Side-chain replacements in a nanobody against macaque non-secretory ribonuclease

The target is non-secretory ribonuclease from Macaca fascicularis: KPGQFTWAQWFEIQHINMTSGQCTNAMQVINNYQRRCKNQNTFLLTTFADVVHVCGNPSMPCPSNTSLNNCHHSGVQVPLIHCNLTTPSRRISNCRYTQTTANKYYIVACNNSDPVRDPPQYPVVPVHLDRII

The starting binder is a nanobody, numbered sequentially along its chain: EVQVVESGGGLVQPGGSLRLSCAASGFTSGEIPGTIAWYRQAPGNQHERVAIIAGFGEAFYPDSVKGRFTISRDNAKNTGYLQMNSLKSEDTAVYYCARSVFIRGLGLGREYWGQGTQVTVSS

Structure prediction before any mutation:
Amino acid sequence: KPGQFTWAQWFEIQHINMTSGQCTNAMQVINNYQRRCKNQNTFLLTTFADVVHVCGNPSMPCPSNTSLNNCHHSGVQVPLIHCNLTTPSRRISNCRYTQTTANKYYIVACNNSDPVRDPPQYPVVPVHLDRII
Amino acid sequence: EVQVVESGGGLVQPGGSLRLSCAASGFTSGEIPGTIAWYRQAPGNQHERVAIIAGFGEAFYPDSVKGRFTISRDNAKNTGYLQMNSLKSEDTAVYYCARSVFIRGLGLGREYWGQGTQVTVSS
């Protein structure tokens, strides 16, 4: 996670704000911040406000780490685009991705927002996309 | 400051049609269009998203309205539309438009909401 962002801002950049319909183009934003090409990434075609609403659903253990109990099931399927790296490169602009589209449930981990840097209207925010199902 | 205003709601008979508009203004040159989404909320119910259109033009619908509702956008007018056909009493709700933008080069966005417009389907 780049230090200038909160975990919620980084979640939004990686998983909500798909800036192009082509994964190769959309992934450049993430890859430029990371200074490397990310192998896989999922963009949820939904609003940040909807994912914040999911944080209000009943808590559950996180599938990726069952010692964490701050996960929440979306309760509804959303359209999503999954980007997979096919042509890695040391030069980020040369990385190429394929994409697949699906309509699936998701599970997010949520935490208290950063009171200084996060929007004040959202006391609990998504911080990690734990699972697509 | 960005303002989002819904219009086009009203009273309609079952089987009728309405077209909602979602006009936005006040975007800066550093903001590029993101999604437009329509939500509805009837009294006593949680909100439901009934349409979403991405900035790149793809549209998606839940099964409850698929085939009856169509979302579109006119980026030149900064306006989104929801065409609602074959309306049923179950479609009675306040309809809200949400608009997102991306800040150029950052990948962060902002979301703006309108005040809502009432749709009532009643004989």
């Amino acid at each position: 996670k780049p230090g200038q962002f909160t975990w919620a801002q980084w979640f939004e950049i990686q998983h909500i704000n798909m800036t192009s319909g082509q994964c190769t183009n959309a992934m450049q934003v993430i890859n430029n911040y990371q200074r490397r090409c990310k192998n896989q990434n999922t963009f949820l075609l939904t609003t940040f406000a909807d994912v914040v609403h999911v944080c209000g659903n009943p808590s559950m253990p996180c599938p990726s780490n069952t010692s964490l109990n701050n996960c929440h099931h979306s309760g509804v399927q959303v359209p999503l685009i999954h980007c997979n790296l096919t042509t890695p490169s040391r030069r980020i602009s040369n990385c190429r991705y394929t994409q697949t589209t699906a309509n699936k449930y998701y599970i997010v981990a949520c935490n208290n927002s950063d009171p200084v840097r996060d929007p004040p209207q959202y006391p609990v925010v998504p911080v990690h996309l734990d699972r697509i199902i | 400051e960005v303002q989002v205003v819904e219009s086009g709601g009203g009273l309609v008979q079952p089987g009728g049609s309405l077209r909602l508009s979602c006009a936005a203004s006040g975007f800066t040159s550093g903001e590029i269009p993101g999604t437009i989404a329509w939500y509805r909320q009837a009294p006593g119910n949680q909100h439901e998203r009934v349409a979403i259109i991405a900035g790149f033009g793809e549209a998606f619908y839940p099964d409850s309205v698929k085939g009856r509702f169509t979302i579109s956008r006119d980026n030149a007018k900064n306006t989104g539309y929801l065409q609602m056909n074959s309306l049923k009493s179950e479609d009675t709700a306040v309809y809200y438009c949400a608009r997102s933008v991306f800040i150029r080069g950052l990948g962060l966005g902002r979301e703006y909401w309108g005040q809502g417009t009432q749709v009532t389907v009643s004989s």

All structures and outcomes described here are computed predictions, and none has been measured.

The first step, Ile52→Lys in the binder's CDR2, makes predicted affinity far lower. Isoleucine rests against target Thr46, whereas the lysine variant cannot be placed reliably on the target. Burying a charge at a nonpolar contact is a plausible cause. The starting design remains the baseline.

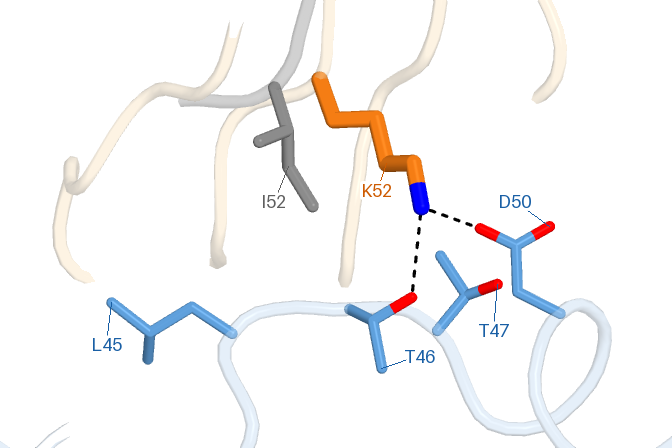
Ile52→Lys near target Leu45, Thr46, Thr47 and Asp50, with the old side chain gray, the new one orange and target residues blue. These views use one predicted model apiece and draw its polar contacts as dashes; the text goes by what most predictions agree on, which may be fewer bonds.

Leu106→Ile, in CDR3, leaves predicted affinity about the same. Both residues hydrogen-bond to target Tyr33 through the backbone, which an exchange of hydrophobic isomers need not disturb. Binder Gly109 gains a backbone hydrogen bond to target Glu12 without evident benefit, and the replacement is not kept.

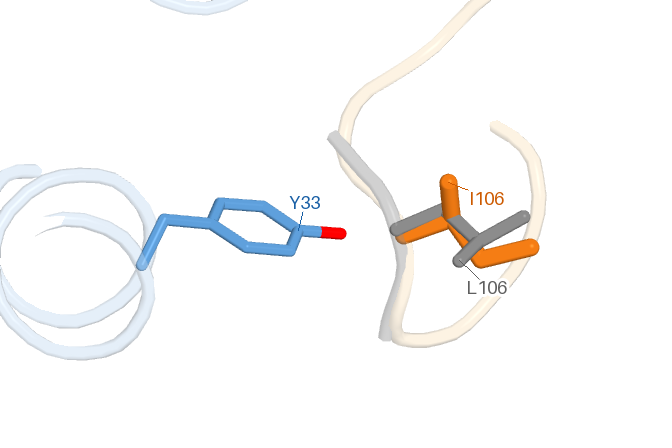
Leu106→Ile beside target Tyr33.

With Leu106→Thr, predicted affinity is far higher, and this variant becomes the baseline. The backbone bond to target Tyr33 persists, and binder Tyr39 gains packing against target Thr47. A small polar side chain may suit this part of the loop better than leucine or isoleucine, but the contacts do not explain so large a gain.

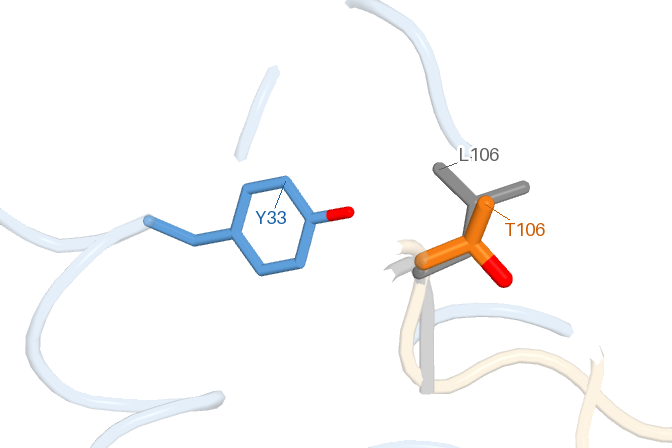
Leu106→Thr beside target Tyr33.

Phe102→Glu, also in CDR3, lowers predicted affinity and is set aside. The phenyl ring lies across target Asn17, Met18 and Thr19, while glutamate reaches only Thr19. A carboxylate probably covers this loop less well than a broad nonpolar ring. Binder Leu108 also loses its contact with target Phe5.

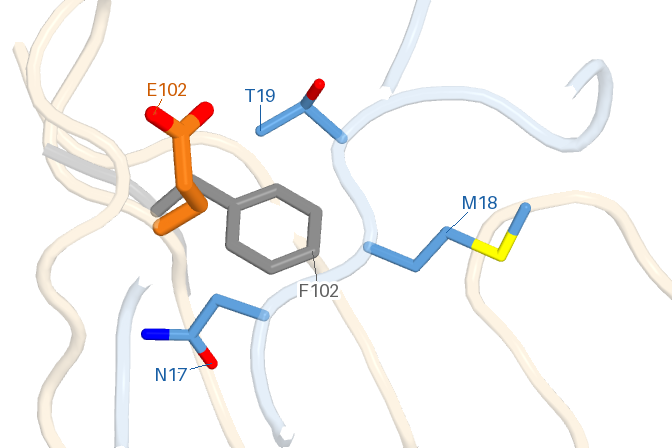
Phe102→Glu with target Asn17, Met18 and Thr19.

The next step combines Leu108→Pro and Glu111→Gln in CDR3, and predicted affinity is far lower. In the baseline, Leu108 sits against target Phe5, Gln9 and Ile13, and binder Glu111 hydrogen-bonds to the backbone of target Phe48 and Ala49. The variant has no dependable modelled complex and is discarded. Proline may distort the loop, or neutral glutamine may hold the target backbone less well, but the effects cannot be separated.

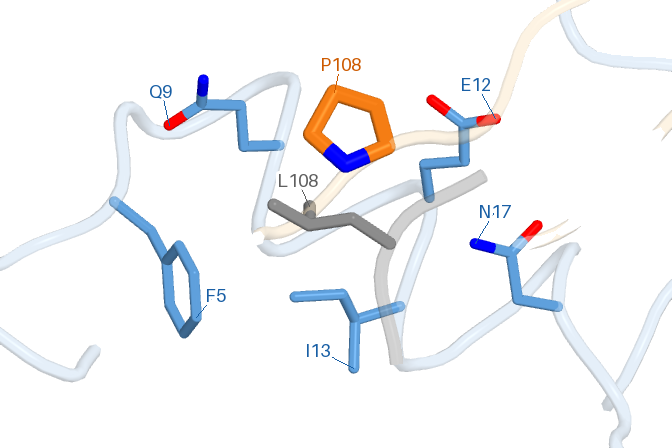
Leu108→Pro with target Phe5, Gln9, Glu12, Ile13 and Asn17.

Pairing Phe102→Asn with Gly107→Met also gives far lower predicted affinity, with no convincing placement on the target. The first removes the ring covering target Asn17 to Thr19, and the second adds bulk where the CDR3 backbone bonds to target Asn17. Either could be responsible, and neither is retained.

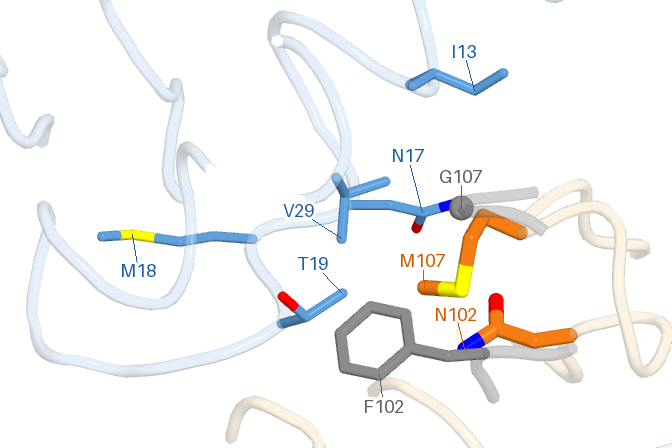
Phe102→Asn and Gly107→Met among target Ile13, Asn17, Met18, Thr19 and Val29.

After Gly109→Tyr, predicted affinity is far lower, so the glycine stays. This CDR3 residue only grazes target Glu12 and Asn17, and the tyrosine variant's binding geometry is uncertain. There may be no room for a ring, or the loop may need glycine's backbone freedom.

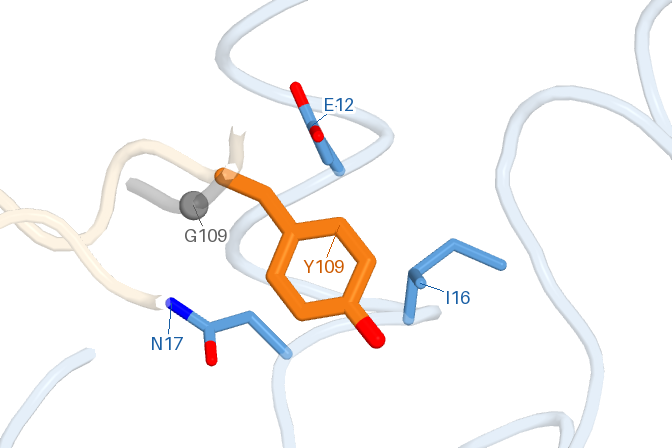
Gly109→Tyr near target Glu12, Ile16 and Asn17.

Gly105→Met together with Glu111→Tyr makes predicted affinity much lower. CDR3 position 105 scarcely meets target Tyr33 before or after. Tyr111 hydrogen-bonds to target Glu12 and still touches Phe48, but lacks glutamate's bonds to the backbone of target Phe48 and Ala49. Binder His47 also loses its hold on target Asp50 and His53. The lost bonds may outweigh the new one, although neither replacement is tested alone. Both are dropped.

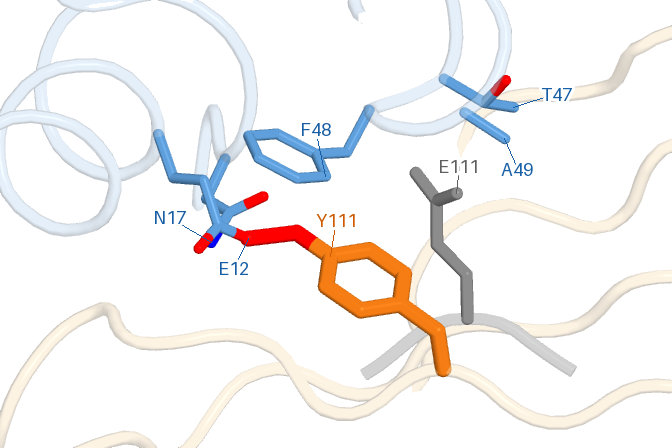
Glu111→Tyr with target Glu12, Asn17, Thr47, Phe48 and Ala49.

Thr35→His in CDR1 together with Ser100→Arg in CDR3 makes predicted affinity higher, and both enter the baseline. Neither old residue contacts the target consistently. His35 now hydrogen-bonds to the backbone of target Ile16, while the long, positive Arg100 forms a salt bridge with target Glu12, lies against Ile16 and hydrogen-bonds to Asn17. This step alone cannot apportion the gain.

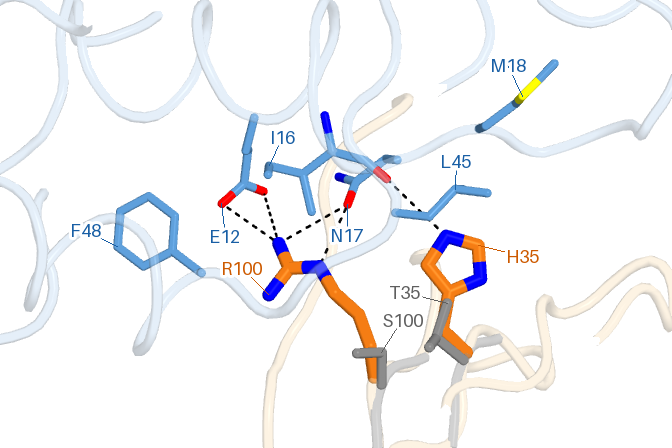
Thr35→His and Ser100→Arg with target Glu12, Ile16, Asn17, Met18, Leu45 and Phe48.

With Gly55→Ser in CDR2, predicted affinity is essentially unchanged. Glycine makes no lasting contact, and serine merely brushes target Met18 and Thr19, apparently too lightly to matter. The baseline keeps glycine.

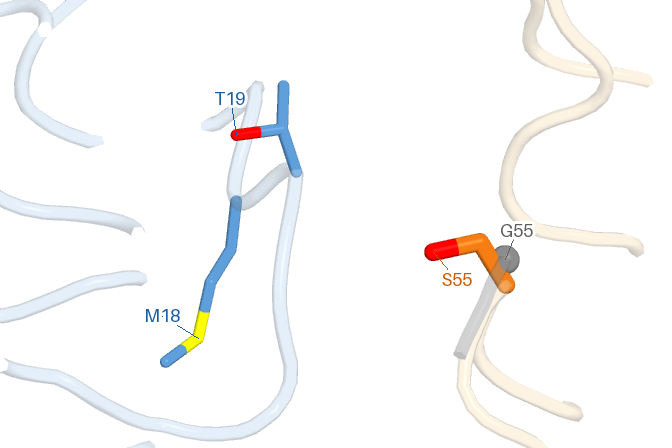
Gly55→Ser near target Met18 and Thr19.

When Ile52→Met is combined with Thr106→Val, predicted affinity is far lower, and the pair is rejected. Methionine adds target Thr47 to isoleucine's contacts with Leu45 and Thr46, and valine keeps the backbone bond to target Tyr33. However, binder Tyr39 and His47 lose hydrogen bonds to target Thr46 and Asp50, respectively, even as binder Gln46 gains one to target His53. The longer methionine may shift the framework, or threonine's hydroxyl may be missed at 106.

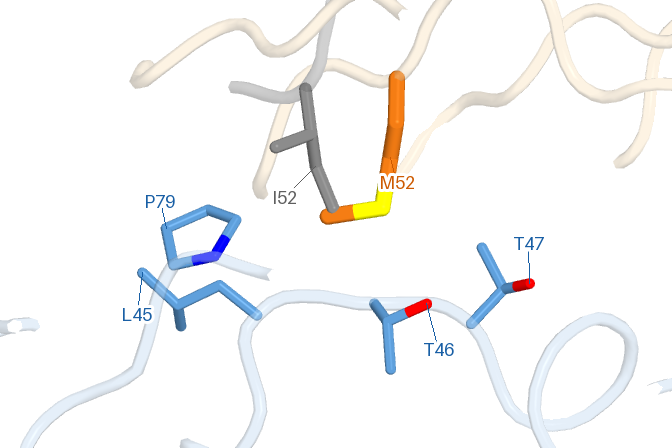
Ile52→Met with target Leu45, Thr46, Thr47 and Pro79.

Phe56→Thr in CDR2 sharply lowers predicted affinity and is not adopted. The ring spans target Met18, Ser20, Gly21 and Ile81, whereas threonine hardly reaches Gly21. Binder Arg49 also loses its hydrogen bond to target Thr46 and its salt bridge with Asp50. This patch appears to need a large nonpolar side chain.

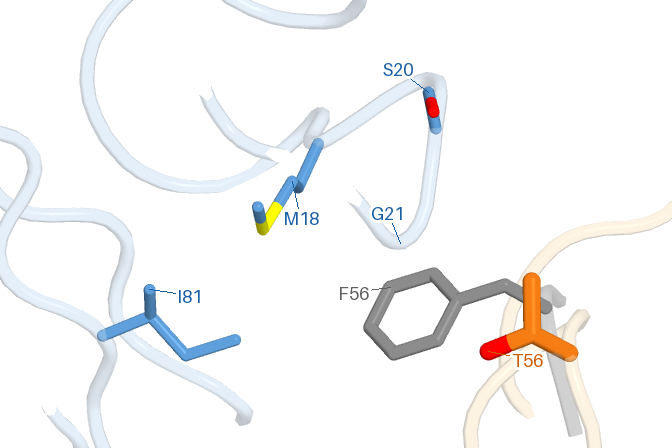
Phe56→Thr with target Met18, Ser20, Gly21 and Ile81.

Arg100→Gly leaves predicted affinity about level, and arginine stays in the baseline. Its contacts with target Glu12, Ile16 and Asn17 all vanish, so they seem to bring little net benefit, perhaps because desolvating and ordering an arginine is costly. This suggests that binder His35 supplies much of the earlier joint gain.

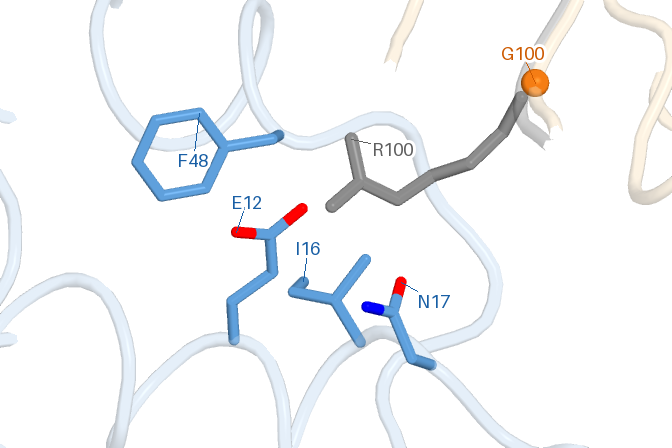
Arg100→Gly near target Glu12, Ile16, Asn17 and Phe48.

With Phe102→Leu, predicted affinity is lower, so phenylalanine is retained. Leucine keeps target Asn17 and Thr19 but misses Met18, and framework bonds to target Thr46 and Asp50 are lost. Since glutamate also misses Met18, the ring's reach seems to matter beyond hydrophobicity alone.

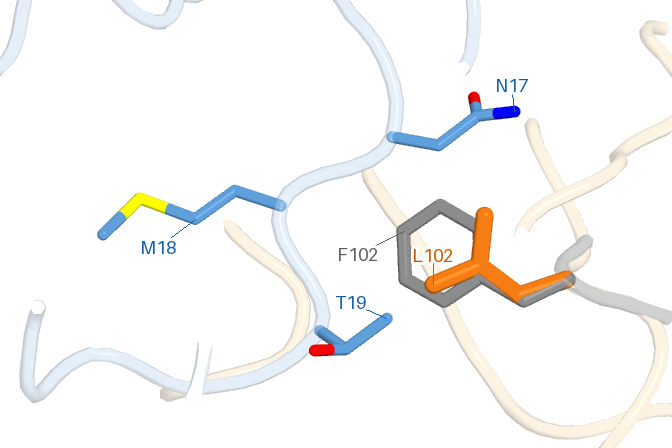
Phe102→Leu with target Asn17, Met18 and Thr19.

Glu31→Ile in CDR1 gives lower predicted affinity and is not carried forward. Neither residue touches the target steadily. Binder Arg49 loses its bond to target Thr46 and binder His35 gains contact with target Thr47, but these indirect changes offer no clear explanation.

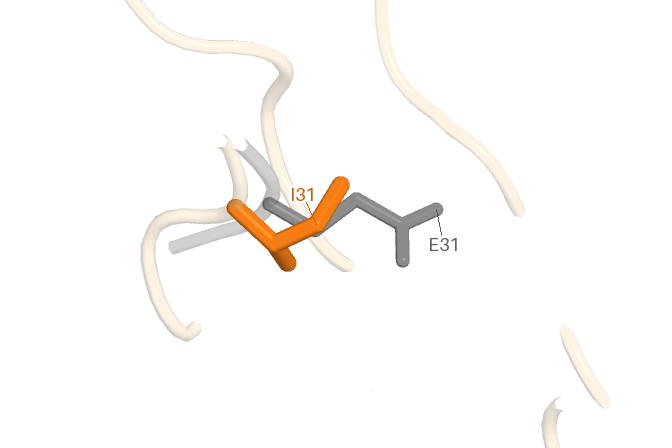
Glu31→Ile, with no target residue close enough to draw.

His35→Leu gives slightly higher predicted affinity and joins the baseline. The hydrogen bond to the backbone of target Ile16 gives way to packing against target Leu45 and Thr46, whose nonpolar groups suit leucine. Binder Tyr39 and Arg49 lose their bonds to target Thr46, and binder Ile52 loses contact with target Leu45, which may explain the small margin.

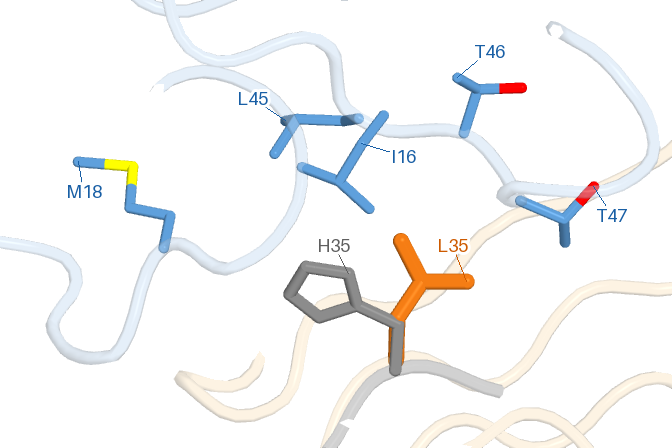
His35→Leu among target Ile16, Met18, Leu45, Thr46 and Thr47.

After Gly105→Arg, predicted affinity is lower, and the baseline stands. Either residue only skims target Tyr33, but binder Phe102 loses target Met18, and binder Gly109 loses its backbone bond to target Glu12. A side chain here may reshape CDR3, which would also be consistent with the earlier variant containing Met105.

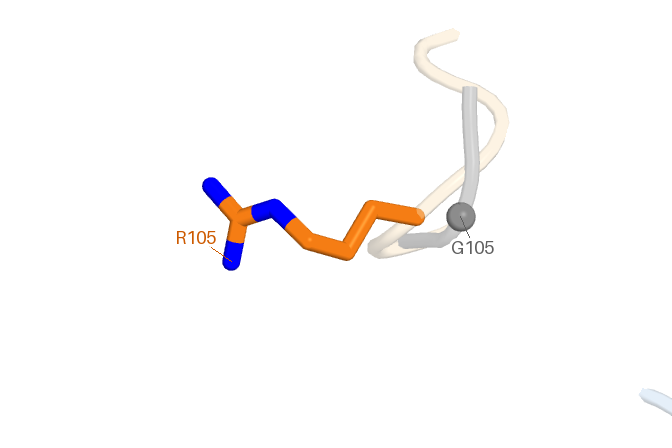
Gly105→Arg, with no target residue near enough to be shown.

The best design overall carries Thr35→Leu, Ser100→Arg and Leu106→Thr. Its interface is modelled with confidence, and its predicted affinity is far higher than that of the starting nanobody.

Its sequence is: EVQVVESGGGLVQPGGSLRLSCAASGFTSGEIPGLIAWYRQAPGNQHERVAIIAGFGEAFYPDSVKGRFTISRDNAKNTGYLQMNSLKSEDTAVYYCARRVFIRGTGLGREYWGQGTQVTVSS

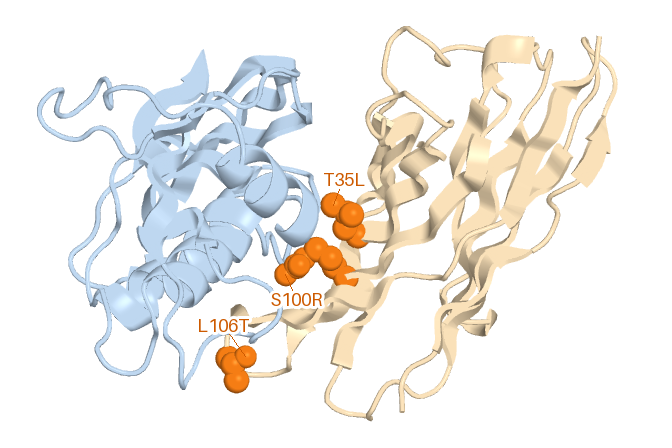
The final complex, with the target pale blue, the binder pale orange and side chains that differ from the start as orange spheres.

Against this target, the predictions favor aromatic rings at binder positions 56 and 102, covering the target loop from Asn17 to Gly21. They favor threonine at 106, leucine narrowly over histidine at 35, beside target Leu45 and Thr46, and keeping isoleucine at 52. Arginine at 100 makes visible contacts, yet glycine fares about as well.

The favored designs also keep binder Leu108 against target Phe5, Gln9 and Ile13, and binder Glu111 at the backbone of target Phe48 and Ala49, though both are varied only in paired replacements. Framework Tyr39 and His47 hydrogen-bond to target Asp50, and binder Phe60 and Trp113 add aromatic packing, but none of these is tested.

The predictions disfavor lysine at 52, smaller side chains at 56 or 102, isoleucine in place of Glu31, and bulk at the CDR3 glycines 105 and 109, and possibly 107. A residue with little direct contact is therefore not necessarily free to change.